Q: The target is an FCP1 homology domain-containing protein from Selenomonas ruminantium: MKVIFLDVDGVLNSAQDGYSIRLKTDSHLKLLQYIVKETGAKIVLSSSWRIGFTPASKNLLARFKEYGLELMDCTPELSSVCRGDEIRKWLNDTECIVENFVILDDEANMAEFTEKNLVQTDTNVGLQEKEATKCIKMLNA

The starting antibody Fv, numbered sequentially along each chain, is: VH: QVQLQESGAELVRPGASVKLSCKASGYIFTNSAINWVKQRPGQGLEWIGNIDPKDGDTNYNQKFKDKATLTVDKSSNTAYIQLSSPTSEDSAVYYCTRLTIVKSYWGQGTTLTVSA VL: DIQLTQSPALMSASPGEKVTMTCSASSSVLFIYWYQQKPRSSPKPWIYLTSNLRSGVPARFSGSGSGTSYSLTISSMEAEDAATYYCQQDDDDPWTFGGGTKLELK

Co-folded model of the target and the binder:
């Protein structure tokens, strides 16, 4: 399978929209939908939005349903580590055969995955067409 | 690996208060509420309530408000349910559960038997 | 409180038959969760967020629906599928469960 490890802040929202917990900027969701359509990738949430059952998490689920997007899973919650460590644990624990994956995130450090798997967004504007194109190329390689 | 390990089966006399436990591992205990669910023999599932381990805040199903008390011990990653003045109607399997944004995780259940 | 009504309460199916059971909500919910329970066992999470299969759930299972109307389908009945199935909502407190559909092998 192909996997997108997805952050939310700085990807599906941005500084430009005030890091909207309603995810009010449609273009980010449309681009994520396009990536999934072109690749068949499954989405694993790596964001702090995976923690708890909050208004933000419910908004994420509602917006995903609106675009026909599905969350397959979340990365595990580990103390005092970077997001790359949580992604590594998910990859090690999964029973699925992961052929390709990308990390779609505005943060720079994803441990050993930074060079080969990170598609870094600009937190000021969020997910743009250039990152979507890069995700599709990496997932279909 | 997320695990919720519940305490062993209990046999109690009517009126003798009982406290059941649920030890959590494989995730950060203070990040998710622990929910409790009751199932009587041959019956469906009833939500008792939940507790937020971060601050001890509780929400109860009104049916169980005067029966159940939910607590946590953050130092041992353990949630508790205490049943006051048990009767034969409290004889059931008690499950602890954790819900993430996508999935639920369940303990194995604790069978409580209240002798007649 | 959001009431969940499961239909039918009891059904049977022969091996190879298609099985469909329903869960009806008293008001609109975003998602339904499904659990499989066999005698003397804990409920097993089966389907999450309406349509996603838990790890180890056979591909013959599917979930669908929206709003107030949801269903679980088995495309081809197997003997091991005989169990009671519960639906659940967590849109609003209290959490509520359906009364269950008991599926028996014919």

A: All structures and binding outcomes here are computed predictions, not assay measurements.

Q: Light-chain L:Asp91 grazes the target's Lys58. Which direction does binding move with L:Asp91Tyr?

A: Downward, in the prediction. The tyrosine's backbone hydrogen-bonds to Lys58, which does not explain the decline. The starting design remains the template, the best so far.

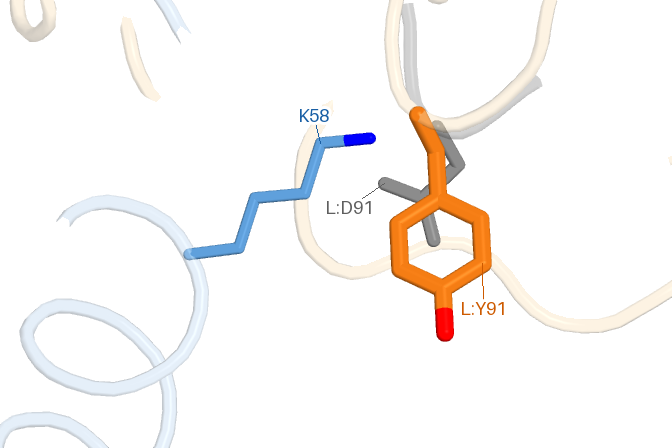
L:Asp91Tyr beside target Lys58, with the old side chain gray, the new one orange and the target blue. These views use one predicted model apiece and draw its polar contacts as dashes; a bond that most other predictions lack is treated as absent in the text.

Q: Heavy-chain H:Ile101 rests against target Leu45, Arg50, Ser57, Leu61 and Leu71, while L:Asn52 brushes Glu70. Which way do H:Ile101Val and L:Asn52Tyr shift affinity?

A: Neither way; predicted affinity is about unchanged, so the template stays. The valine contacts only target Arg50 and Phe53, while the tyrosine meets Glu70 and hydrogen-bonds to the Leu69 backbone. These gains may offset packing lost by the shorter valine.

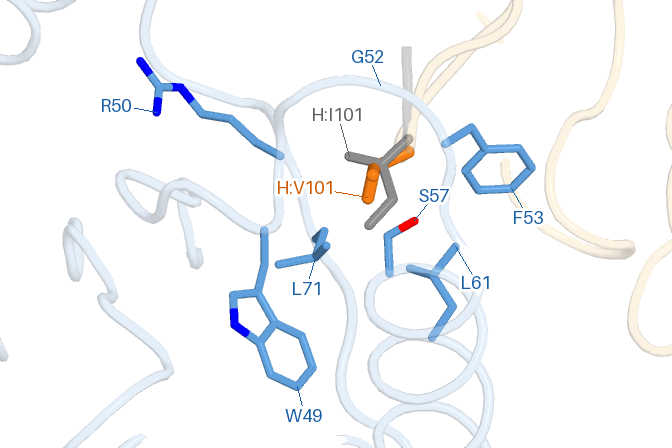
H:Ile101Val among target Arg50, Phe53, Ser57, Leu61 and Leu71.

Q: H:Asn31 lies against target Ile51 and hydrogen-bonds to Glu77, and L:Asn52 skims Glu70. Is H:Asn31Val with L:Asn52Lys a gain or a loss?

A: Seemingly a large loss in predicted binding. The complex cannot be placed reliably, so its contacts are unknown. Valine's side chain cannot hydrogen-bond to Glu77, but either mutation could be responsible.

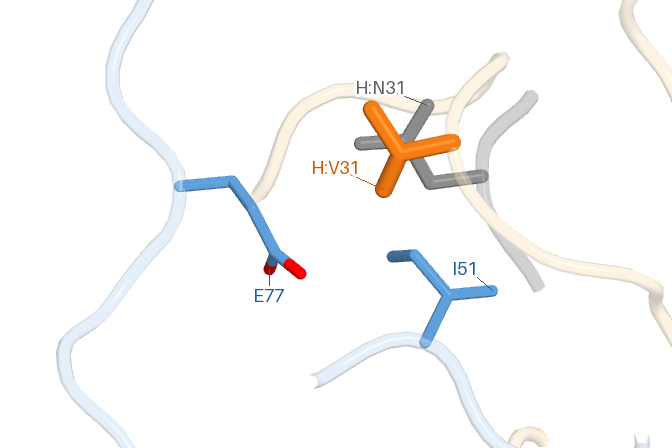
H:Asn31Val with target Ile51 and Glu77.

Q: H:Lys103 forms a salt bridge with target Asp73, and framework residue L:Tyr48 hydrogen-bonds to the Met72 backbone. How does H:Lys103Ile with L:Tyr48Met look for binding?

A: Unremarkable, with modelled binding about level and the template unchanged. Neither new residue keeps a steady hold on the target, suggesting that both polar links are dispensable here.

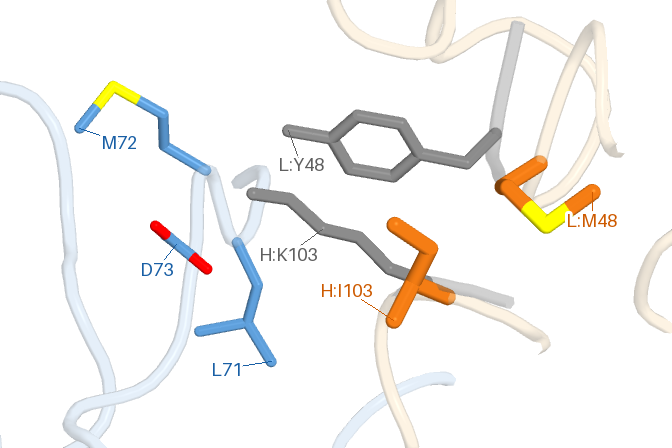
L:Tyr48Met and H:Lys103Ile with target Leu71, Met72 and Asp73.

Q: H:Thr100 has no lasting target contact, and L:Phe31 leans on target Leu61 and Lys65. Are H:Thr100Asp and L:Phe31Tyr tolerated without loss of affinity?

A: Yes, and predicted affinity even improves, making this variant the template. The aspartate brushes target Arg50, Gly52 and Phe53. The tyrosine preserves the ring packing and adds a hydrogen bond to the Leu61 backbone. Its hydroxyl plausibly helps, though the two mutations cannot be judged separately.

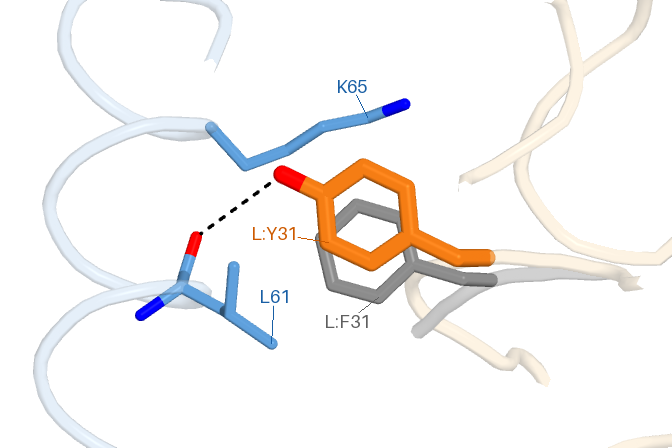
L:Phe31Tyr with target Leu61 and Lys65.

Q: H:Asp100 makes those light contacts, and the L:Asp91 backbone now hydrogen-bonds to target Lys58. Do H:Asp100Glu and L:Asp91Arg make the binder stickier?

A: No, it is predicted to be about equally sticky, and the template stands. The glutamate hydrogen-bonds to the target's Gly52 backbone but approaches Glu77, so repulsion may cancel the benefit. The arginine only grazes Lys58.

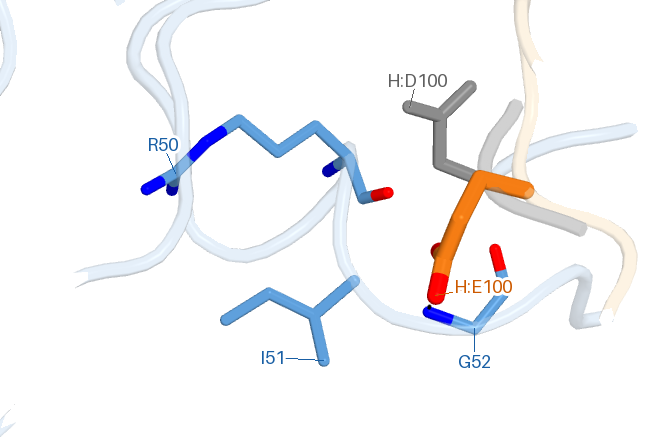
H:Asp100Glu with target Arg50, Ile51 and Gly52.

Q: H:Tyr27 just reaches target Glu77, and L:Tyr48 bonds to the Met72 backbone. Where does binding move with H:Tyr27Arg and L:Tyr48Trp?

A: Sharply downward, as computed. The arginine merely brushes Glu77, and the tryptophan finds no steady contact. The salt bridge from H:Arg98 to target Glu77 disappears, as do hydrogen bonds from L:Ser55 to Glu95 and L:Asp91 to Lys58. Since the L:Met48 variant tolerates losing the Met72 bond, tryptophan's bulk or the added arginine may be disturbing the wider fit.

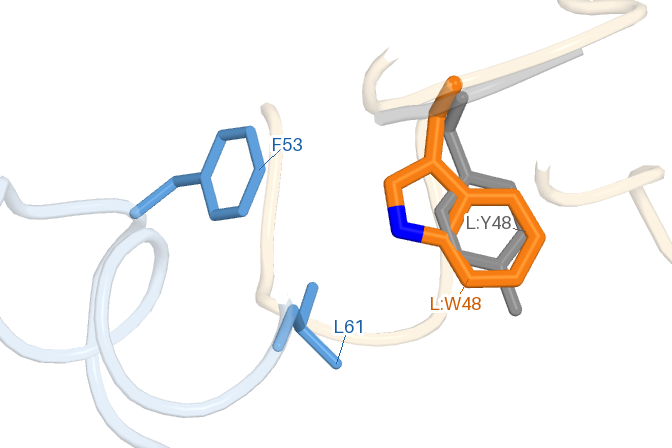
L:Tyr48Trp with target Phe53 and Leu61, the template overlaid on the variant's pose.

Q: Besides its broad packing, H:Ile101 shares a backbone-to-backbone hydrogen bond with target Arg50, while H:Lys103 pairs with Asp73. Which way do H:Ile101Ser and H:Lys103Arg shift affinity?

A: Downward; predicted affinity drops steeply, and no trustworthy bound arrangement emerges. Small, polar serine probably cannot cover the target's leucine-rich patch, although the arginine may contribute.

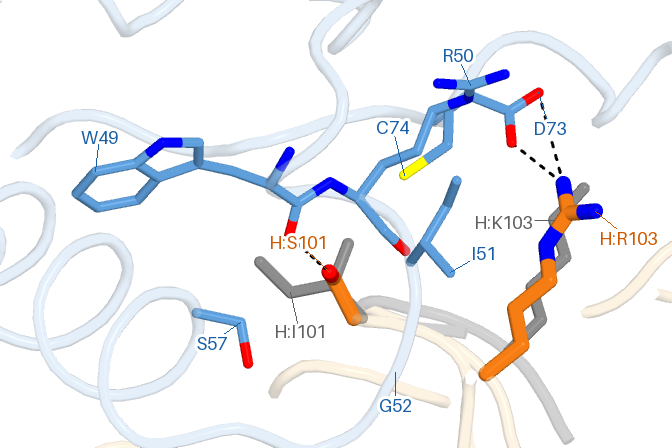
H:Ile101Ser and H:Lys103Arg with target Arg50, Ser57, Asp73 and Cys74.

Q: H:Tyr27 skims target Glu77, the salt-bridge partner of H:Arg98. Is H:Tyr27Asn with H:Arg98His a gain or a loss?

A: A loss, by the prediction. The asparagine contacts target Glu77 and hydrogen-bonds to Ser79, but the histidine has no stable contact. Shorter and mostly uncharged, it likely gives up more than the asparagine adds.

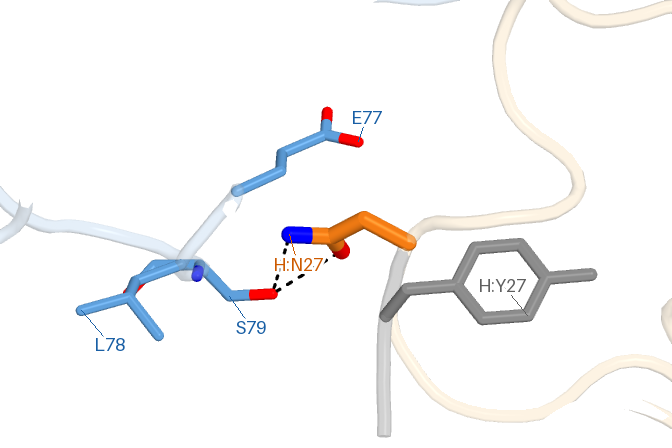
H:Tyr27Asn with target Glu77, Leu78 and Ser79.

Q: H:Asp100 brushes the target's Arg50, Gly52 and Phe53, and H:Val102 sits against Leu71, Asp73 and Cys74. How do H:Asp100Ser and H:Val102Ile look?

A: Poor; modelled binding deteriorates greatly. The serine rests on Gly52 and the isoleucine keeps valine's partners. However, H:Ile101 loses its packing with target Leu45 and Arg50, and H:Asn31 its bond to Glu77. Either mutation might reseat the CDR-H3 loop.

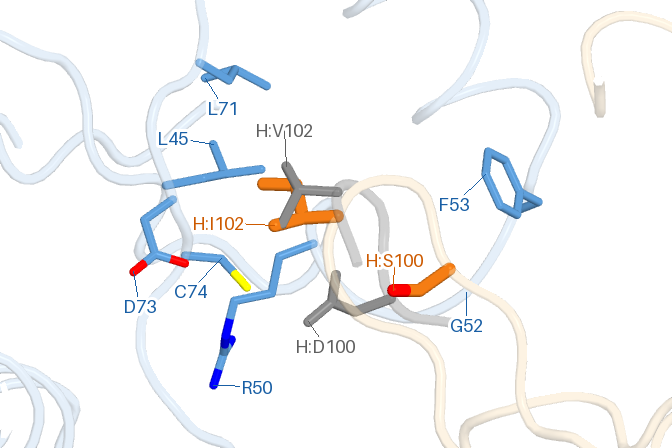
H:Val102Ile and H:Asp100Ser with target Gly52, Leu71, Asp73 and Cys74.

Q: H:Ser32 lightly touches target Ile51, Gly52 and Glu77. Is H:Ser32Thr tolerated?

A: Yes, with expected affinity about unchanged, though it is not carried forward. Threonine makes the same faint contacts, so its extra methyl apparently adds little.

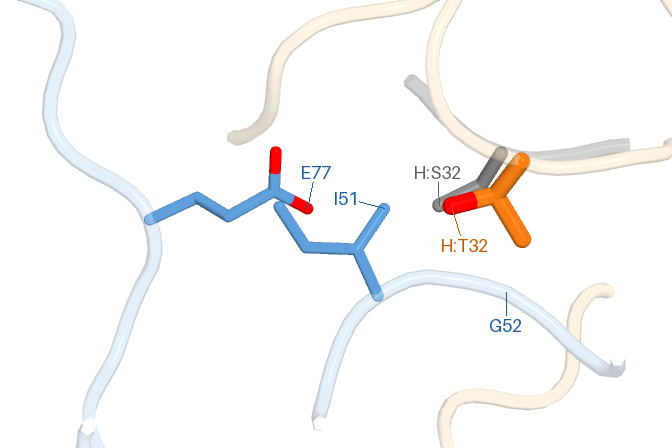
H:Ser32Thr with target Ile51, Gly52 and Glu77.

Q: H:Leu99 grazes target Gly52, and the L:Asp91 backbone bonds to Lys58. Do H:Leu99Gln and L:Asp91Glu make the binder stickier?

A: Yes, stickier in the prediction, and this becomes the template. The glutamine settles against target Phe53, while the glutamate only brushes Lys58. Covering that aromatic ring may help, but neither mutation is tested alone.

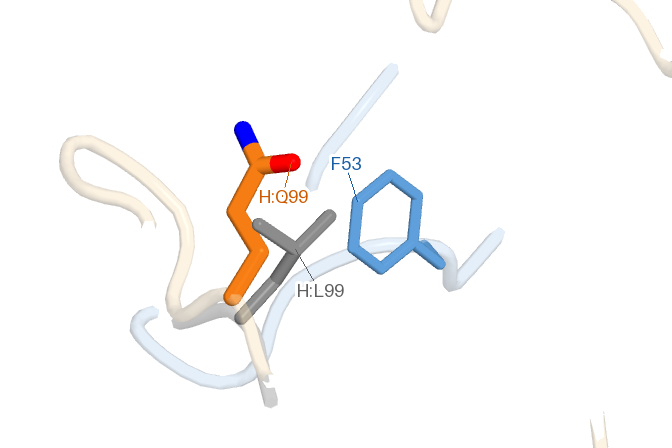
H:Leu99Gln with target Phe53.

Q: L:Leu49 nestles against target Leu61. Which direction does binding move with L:Leu49Val?

A: Downward, as modelled. Valine makes no steady contact, H:Gln99 leaves target Phe53, and hydrogen bonds from H:Ile101 to Arg50 and L:Tyr31 to Leu61 vanish. Leucine's longer reach probably helps seat the surrounding interface.

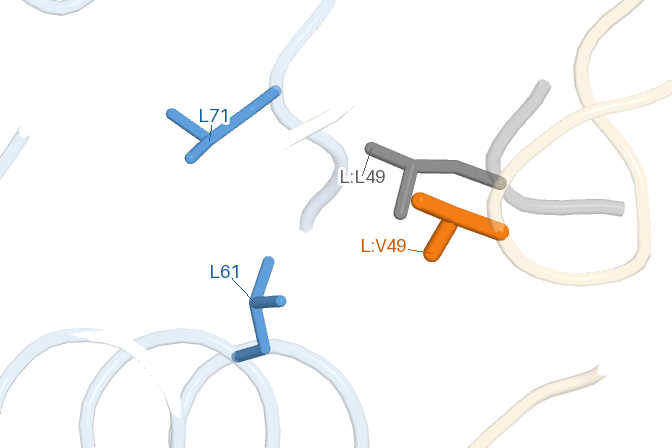
L:Leu49Val with target Leu61 and Leu71.

Q: L:Asp90 lies against target Phe53. Which way does L:Asp90Phe shift affinity?

A: Upward; predicted affinity rises greatly, giving a new template. Phenylalanine also contacts Phe53, and an aromatic ring likely suits that nonpolar neighbour better than a carboxylate does. H:Gln99 and H:Asp100 gain hydrogen bonds to the target backbone at Phe53 and Gly52, respectively, though some contacts go, including H:Asn31's bond to Glu77.

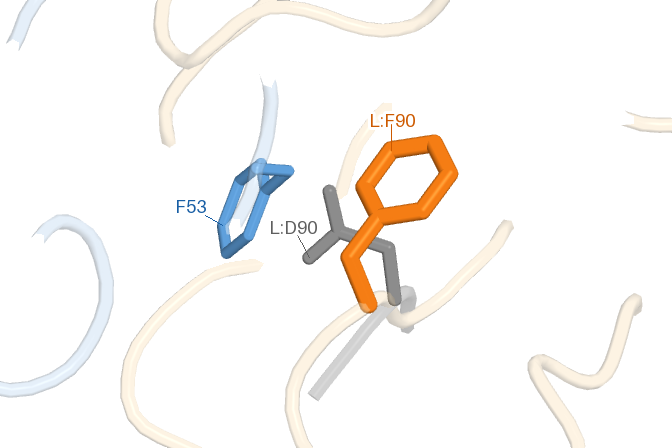
L:Asp90Phe with target Phe53.

Q: H:Arg98 pairs with target Glu77, and the L:Glu91 backbone now bonds to Lys58. Is H:Arg98Asn with L:Glu91Thr a gain or a loss?

A: A large predicted loss. The asparagine holds no steady contact, the threonine grazes Lys58, and two CDR-H3 hydrogen bonds to target Gly52 disappear. A new salt bridge from L:Asp93 to Lys58 apparently cannot compensate. As with H:Arg98His, losing the Glu77 bridge is a plausible cause, but it is not isolated.

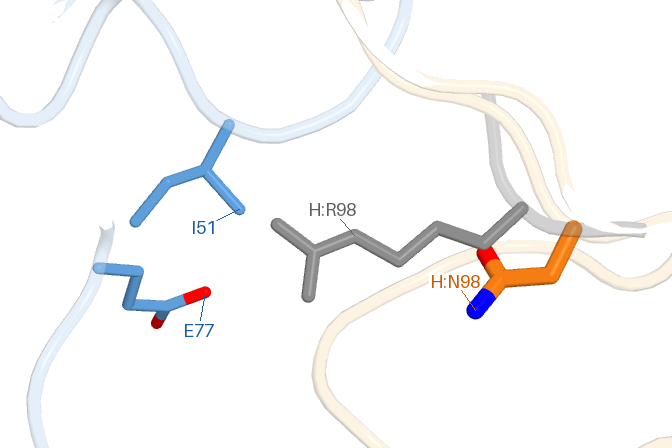
H:Arg98Asn with target Ile51 and Glu77.

Q: Which design is best overall?

A: The one carrying H:Leu99Gln, H:Thr100Asp, L:Phe31Tyr, L:Asp90Phe and L:Asp91Glu. It has a confidently modelled interface and is predicted to bind far better than the start: VH: QVQLQESGAELVRPGASVKLSCKASGYIFTNSAINWVKQRPGQGLEWIGNIDPKDGDTNYNQKFKDKATLTVDKSSNTAYIQLSSPTSEDSAVYYCTRQDIVKSYWGQGTTLTVSA VL: DIQLTQSPALMSASPGEKVTMTCSASSSVLYIYWYQQKPRSSPKPWIYLTSNLRSGVPARFSGSGSGTSYSLTISSMEAEDAATYYCQQFEDDPWTFGGGTKLELK

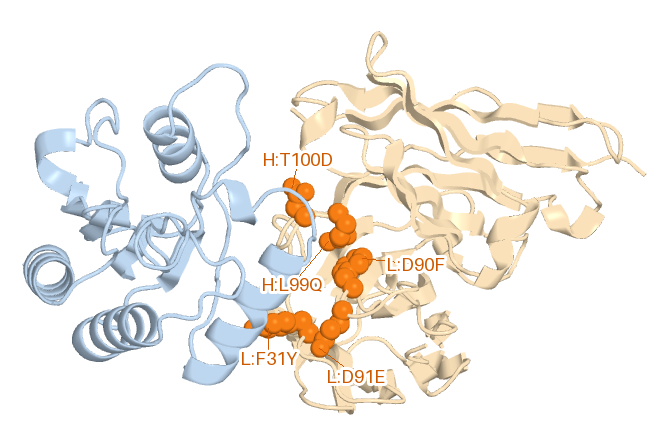
The whole complex, with the target pale blue, the binder pale orange and the mutated side chains as orange spheres.

Q: What does this target want from a binder?

A: Most clearly, the predictions favor an aromatic ring, L:Phe90, against target Phe53, and the hydrophobic reach of L:Leu49 toward Leu61 and Leu71. H:Gln99 and L:Trp95 also surround Phe53, while L:Tyr31 and nonpolar H:Ile101 cover Leu61. Paired mutations more tentatively support positively charged H:Arg98 opposite target Glu77, hydrogen-bonding H:Asp100 by Gly52, and compact H:Val102 against Asp73 and Cys74.

They disfavor shortening L:Leu49 or placing tyrosine at L:91. With less certainty, they also disfavor replacing H:Arg98, serine at H:101 and tryptophan at L:48.